The target was a DUF995 domain-containing protein from unclassified Alphaproteobacteria.

Target sequence: MQTKKQMTVAMIAMLGVIALDSNVAAQQKFQKLSGAQIQARFPGMELTDEAHWGEVLERNGTLTITSMGHKSVGKWRIQKNQLCLETGGEPGGGCYEVWLSGRNVELRSQASTTPMEAVLQKPALGR

Starting binder sequence: MSKLSDIQYMFRLIQQAMKKIDEELKKKPSLEKLEALYKNFEEEAKDFKEFVKKNADESDRKVVERYFKEIEEYFEKLEEAIEKA

Modelled complex:
């Protein structure tokens, strides 16, 4: 008397070892900042490419700009979880998502798929 | 209508390209590498100028002229590096 056989599920062993690119995982992971995180990290600091431009985000909302050997003053604010820079005629105006990895910053805009790269650092001492 | 902020963003990408080329110049590159860097920058500058032509208006003239002057000065730097290689 045999009433039922249990179905034998043939389990194909997963060859689940996928080669991982450990170099990418170990090096940098950029995190998108919220408006609150920008407010915590950016006031009083400098954004710079370490070559052609530097912009100090003064705590009062003033943006102190050095670009192409020219000094000027603009404004900055946080709006809709973005960093908004008013640079007048200087490069880099607009509103950006801020992505951070250590001190490495990417400012991301819908105008291009190429992010603007910068470093977040303490302002340079006066000369 | 002016798209000044887009022009300002795109020129920041030109400055980013300049920085990357400056880093390569410190490595004392071969003439072949220098010529490749020059050609790549030339293409980026061309794309920027085309973007400006389509998007700038009269009120942007002074700003755009400064950006074009910076680009021309950078070409002179690269041409000097090529001549010395």
């Amino acid at each position: 008397m045999q009433t039922k056989k249990q179905m034998t599920v043939a389990m194909i062993a997963m060859l689940g070892v996928i080669a991982l690119d450990s170099n990418v995982a170990a090096q940098q992971k950029f995190q998108k900042l919220s408006g609150a995180q920008i407010q915590a990290r950016f006031p009083g600091m400098e954004l710079t490419d370490e070559a052609h431009w530097g912009e100090v985000l003064e705590r009062n909302g003033t943006l102190t700009i050095t670009s192409m050997g020219h000094k000027s003053v603009g404004k900055w604010r946080i709006q809709k979880n973005q960093l908004c820079l008013e640079t007048g005629g200087e490069p880099g105006g607009g509103c950006y998502e801020v992505w951070l990895s250590g001190r490495n910053v990417e400012l991301r805009s819908q105008a291009s798929t190429t992010p603007m790269e910068a470093v977040l650092q303490k302002p340079a001492l006066g000369r | 209508m002016s798209k000044l902020s887009d022009i300002q963003y795109m020129f920041r990408l030109i400055q980013q390209a300049m920085k990357k080329i400056d880093e390569e110049l410190k490595k004392k590159p071969s003439l072949e590498k220098l010529e490749a860097l020059y050609k790549n920058f030339e293409e980026e500058a061309k794309d920027f100028k085309e973007f400006v032509k389509k998007n700038a208006d009269e009120s942007d003239r002074k700003v755009v002229e400064r950006y074009f002057k910076e680009i021309e000065e950078y070409f002179e730097k690269l041409e000097e590096a090529i001549e010395k290689a």

All structures and binding outcomes described here were computed, and none was measured.

With S5A, Q8I and R12H, the first step, the binder was predicted to grip the target far worse, and the starting sequence remained the working design. In the binder's first helix, Q8 had hydrogen-bonded to the target's T87–G92 loop, while R12 had lain against target W53, P91 and M116 and formed a salt bridge with E55. Isoleucine has no side-chain hydrogen bonds to offer, and histidine lacks arginine's reach and dependable charge. The variant could not be placed reliably, so these were only plausible causes.

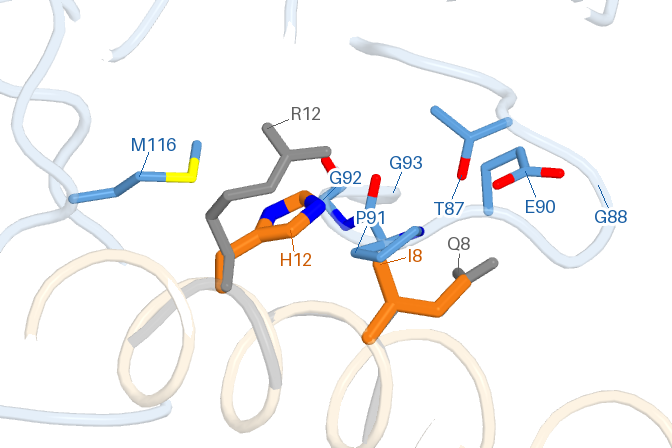
R12H and Q8I, overlaid on the earlier pose near target T87, P91 and M116, with old side chains gray, new ones orange and target residues blue. Throughout, dashed lines are the polar contacts of just the one model drawn; the text follows the consensus of the predictions, so the two can differ.

Under F11Y and Q16I, the modelled interface became much weaker, and both were dropped. Binder F11 had rested on target P91, and Q16 had hydrogen-bonded to the backbone of target P115 and E117. Losing that amide or adding a hydroxyl at a nonpolar contact could have been responsible, but no dependable binding mode emerged.

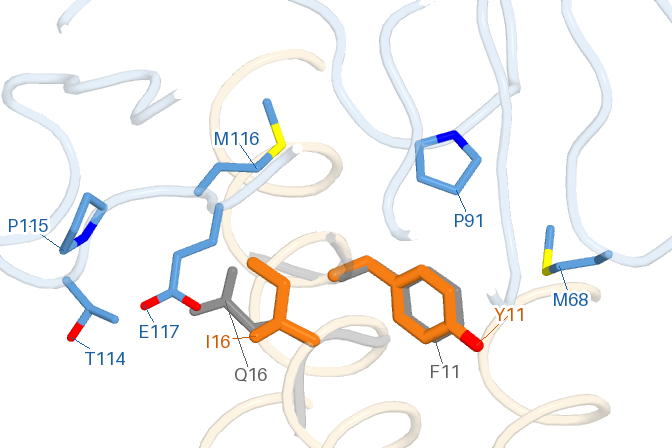
Q16I and F11Y, overlaid on the earlier pose near target P91, P115 and E117.

Predicted affinity with S5L, M10E and E70Y was greatly improved, and this became the working design. Leucine settled against target G93, which serine had only grazed, while E10 made no lasting contact. On the third helix, Y70 still met target M68, offering an aromatic face that probably suited methionine better than a carboxylate had. Binder Q15 and M18 also reached M68, and Q15 hydrogen-bonded to target S67, although the salt bridge from binder K20 to E117 was lost. This step alone could not apportion the credit.

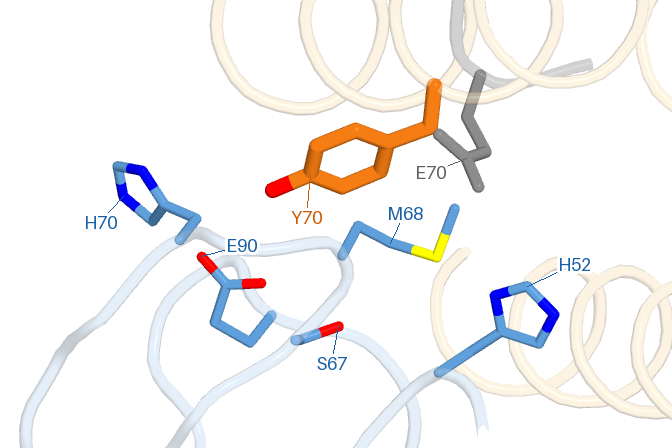
E70Y beside target H52, S67 and M68.

The M18L variant was likely to bind far less avidly than the working design, and was set aside. Methionine, in the first helix, had spanned target H52 and M68, whereas leucine touched only H52. Binder F11 and Y67 picked up M68, but Q15 lost it and Q16 lost its bond to the target's P115 backbone. The shorter, branched side chain apparently fitted this spot less well.

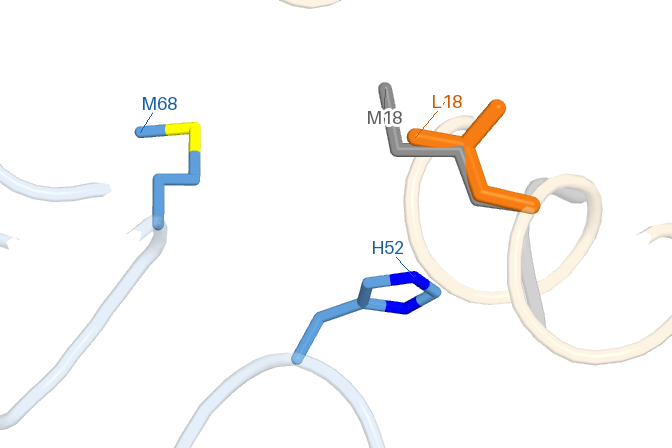
M18L beside target H52 and M68.

With R12Y, K20E and Y67F, the predicted grip was much poorer, and none was kept. The model found no convincing placement. Tyrosine could not replace R12's salt bridge to target E55, phenylalanine lacked the hydroxyl with which binder Y67 had presumably bonded to the target's G89 backbone, and E20 put a negative charge near target E117. Any of these might have hurt.

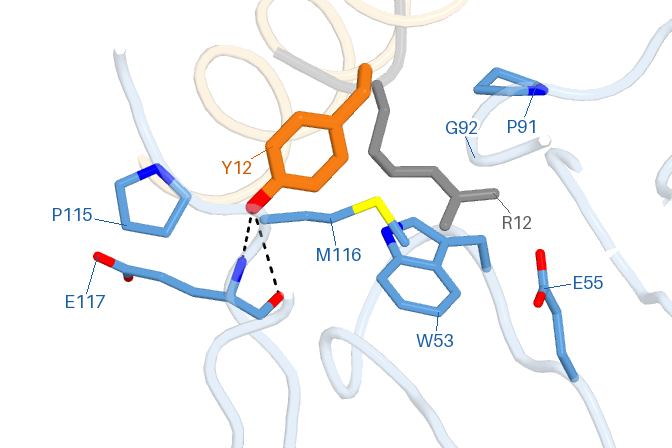
R12Y among target W53, E55, P91 and M116.

Under F11W and D22V, the computed interface weakened sharply, leaving the working design unchanged. Binder D22, further along the first helix, had hydrogen-bonded to target H52, which a valine side chain cannot do, and tryptophan may have been too bulky against target P91. The resulting complex was too uncertain to distinguish these explanations.

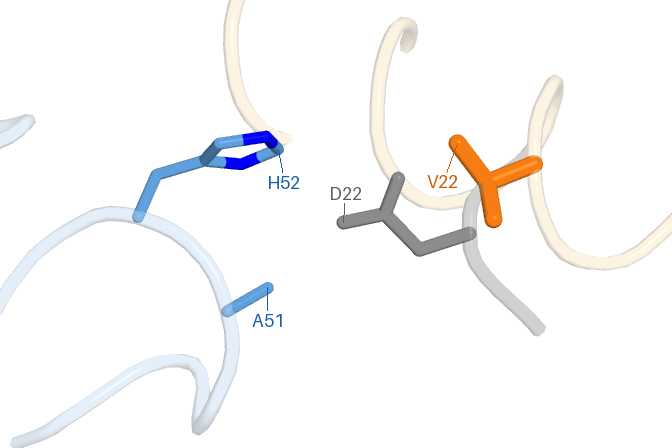
D22V beside target A51 and H52.

Predicted affinity with Y74Q was severely compromised, and the tyrosine stayed. Its ring, on the third helix, had lain against target H52, which glutamine scarcely reached. Hydrogen bonds from binder Q8 to target T87 and from Q16 to P115 also disappeared, suggesting that the ring helped seat the whole binder.

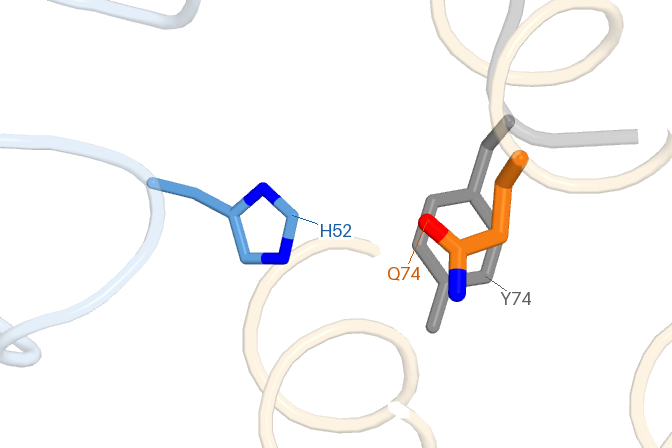
Y74Q beside target H52.

The variant carrying K19R and D22W was expected to bind much less avidly than the working design, and was discarded. Arginine retained lysine's bond to the target's D49 backbone and added a salt bridge with E50, but tryptophan gave up the hydrogen bond to H52. The binder shifted, and its Q15 lost target W53, S67 and M68. The added charge pairing, even with the K20–E117 bridge restored, apparently did not compensate.

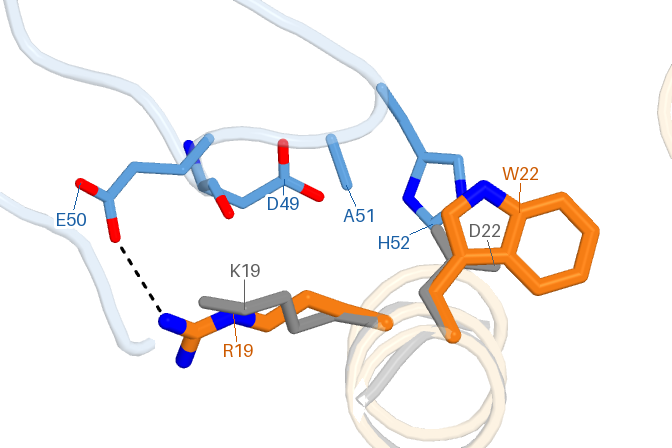
K19R and D22W near target D49, E50 and H52, with the old binder overlaid on the new pose.

With Y70L, the binder was predicted to hold the target far less well, so Y70 was retained. Leucine still touched target M68, but binder Q8 lost T87, R12 lost G92 and Q15 lost W53, while new contacts appeared elsewhere. The local contacts did not explain so large a drop, though it suggested that tyrosine supplied more than hydrophobicity.

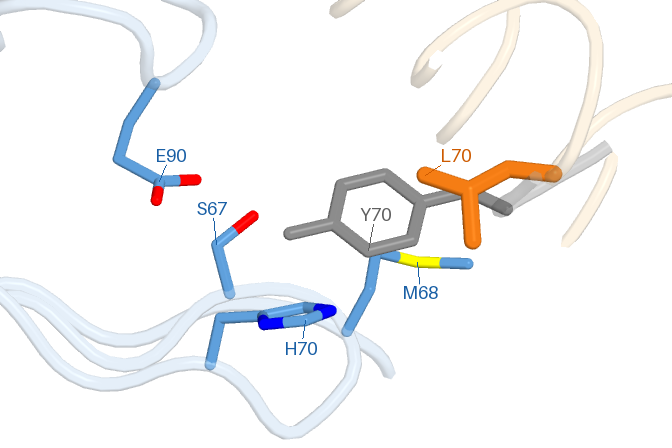
Y70L beside target S67, M68 and H70.

Under L5V and Y9E, the modelled interface was far weaker, and neither was carried forward. Binder Y9 had covered target Y96 and S112 and hydrogen-bonded to the T114 backbone. Glutamate replaced that ring with a charge, and valine shortened the side chain facing target G93. Both were plausible liabilities, but the variant had no trustworthy pose to inspect.

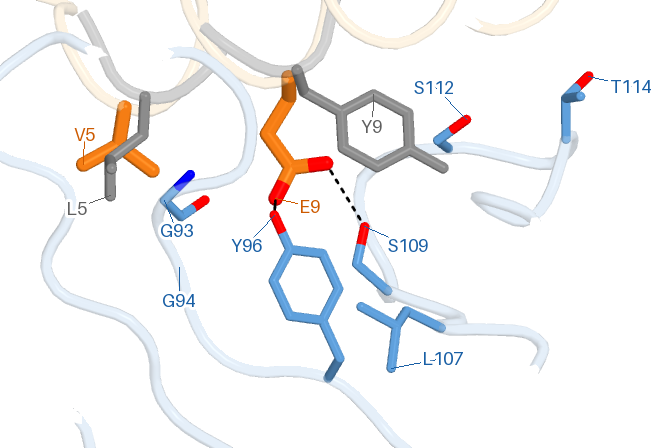
Y9E and L5V near target G93, Y96, S112 and T114.

Predicted affinity with L5M, R12T and Q16E fell steeply, and the working design stood. Again the binder's position was unresolved. Threonine was presumably too short for R12's contacts with target W53 and E55, while glutamate could not donate Q16's hydrogen bonds and faced the like charge of target E117. The effect of L5M could not be separated from these.

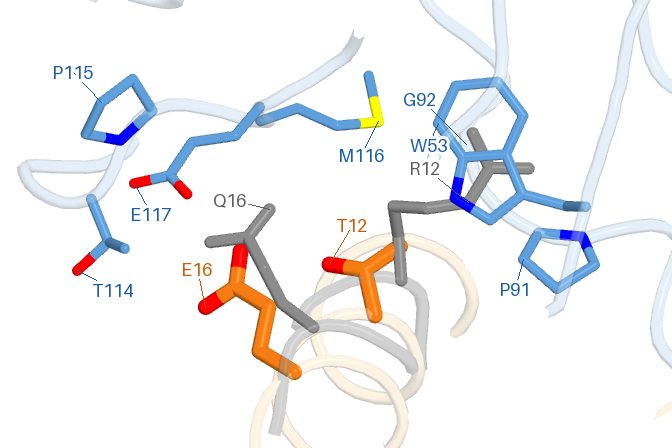
R12T and Q16E, overlaid on the earlier pose near target W53, P115 and E117.

The variant with L5Y and R66V was likely to bind far more weakly than the working design, and was not adopted. Tyrosine covered target G94 as well as G93, but valine, on the third helix, abandoned R66's salt bridge to target E90. Binder R12 lost G92 and Q16 lost P115. The missing bridge was a reasonable suspect, although the larger ring might also have disturbed the fit.

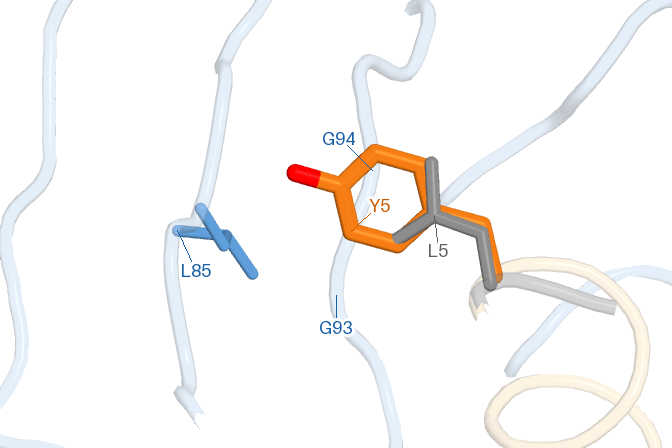
L5Y beside target L85, G93 and G94.

With Q15F, the binder was predicted to grip better, and this became the working design. Glutamine, midway along the first helix, had touched target W53, M68 and P91 and hydrogen-bonded to S67. Phenylalanine gave up that bond but contacted all four, plus H52. Filling this largely nonpolar hollow seemed to outweigh both the lost bond and the loss of binder M18's contact with M68 and Y74's with H52.

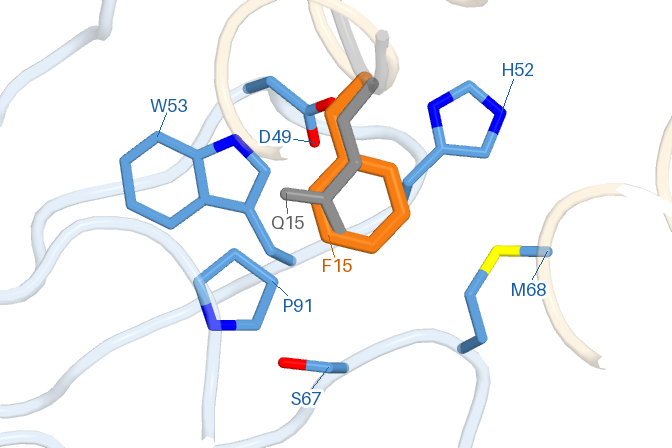
Q15F among target H52, W53, S67, M68 and P91.

Under F15M and E44G, the computed interface became stronger, and both were carried forward. Methionine kept target H52, W53 and P91 but released S67 and M68. The binder shifted, bringing its F11 onto M68, restoring the K20–E117 salt bridge and trading Q8's bond to T87 for one to the G89 backbone. A flexible hydrophobic side chain may have allowed this reseating. Position 44, in the second helix, made no sustained target contact either way, but its contribution could not be excluded.

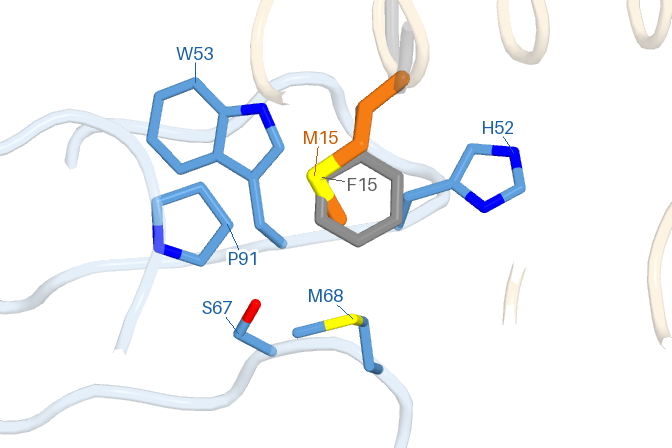
F15M near target H52, W53 and P91, with the old binder overlaid on the new pose.

Predicted affinity with L5S was much reduced, so leucine stayed. Serine only brushed target G93, and the binder moved, undoing the contacts of its Q8 with G89, F11 with M68 and Q16 with P115, though it gained others. This isolated reversion supported a role for L5, probably in covering the exposed glycine backbone.

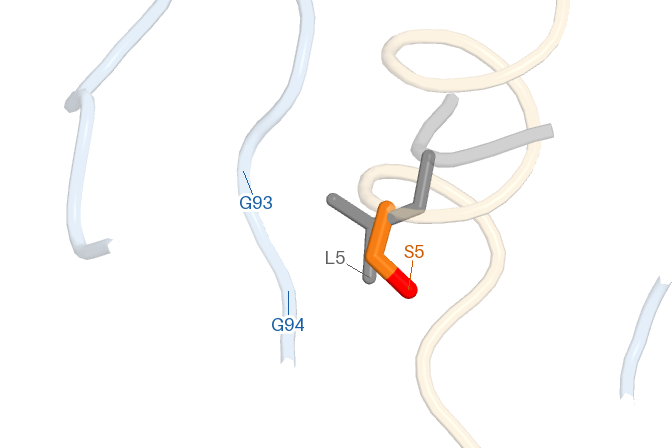
L5S beside target G93 and G94.

The variant with L13Q, F48M and F51P was expected to bind far less avidly than the working design, and was rejected. Glutamine kept leucine's contact with target T114 and added a backbone hydrogen bond, while binder Q8 lost its bond to G89. Positions 48 and 51 lay away from the target in the second helix, where proline and the removal of two aromatic rings may have destabilized the binder's fold.

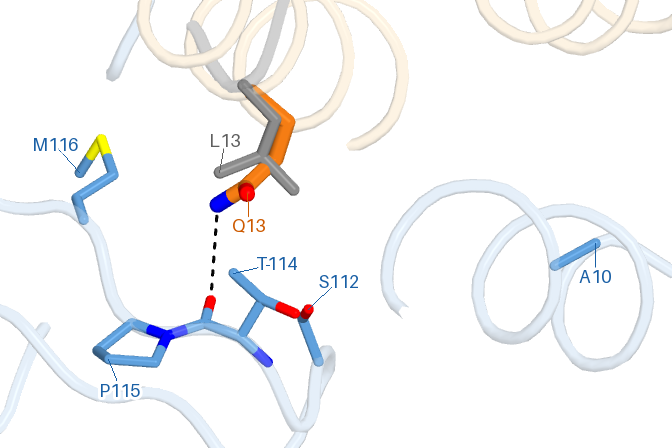
L13Q beside target S112, T114 and P115.

The best design overall carried S5L, M10E, Q15M, E44G and E70Y. It was predicted to bind far better than the starting sequence, with a confidently modelled interface.

Final binder sequence: MSKLLDIQYEFRLIMQAMKKIDEELKKKPSLEKLEALYKNFEEGAKDFKEFVKKNADESDRKVVERYFKYIEEYFEKLEEAIEKA

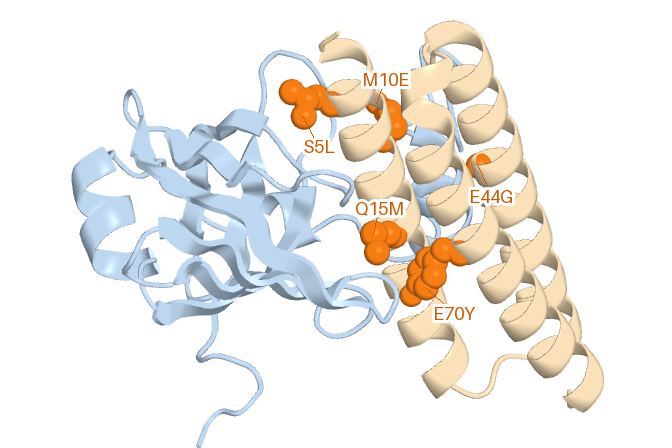
The final complex, with the target pale blue, the binder pale orange and side chains that differ from the start as orange spheres.

For this target, the predictions favored a first helix combining nonpolar packing with well-placed polar groups, supported by the third helix. The clearest preferences on the binder were leucine at 5 over target G93, a large hydrophobic residue at 15 against H52, W53 and P91, methionine at 18 by H52, and tyrosines at 70 and 74 around M68 and H52.

Other binder residues appeared worth preserving, though they were changed only in combination. R12 supplied reach and positive charge for target W53 and E55, and R66 and K20 paired with E90 and E117. Q8, Y9, Q16, K19 and Y67 hydrogen-bonded to target backbone, D22 bonded to H52, and F11 covered M68 and P91. The predictions argued against shrinking the packing residues, removing these polar partners, placing acids near E117 or putting proline in the supporting helix. An extra salt bridge or hydrogen bond did not rescue variants that sacrificed something elsewhere.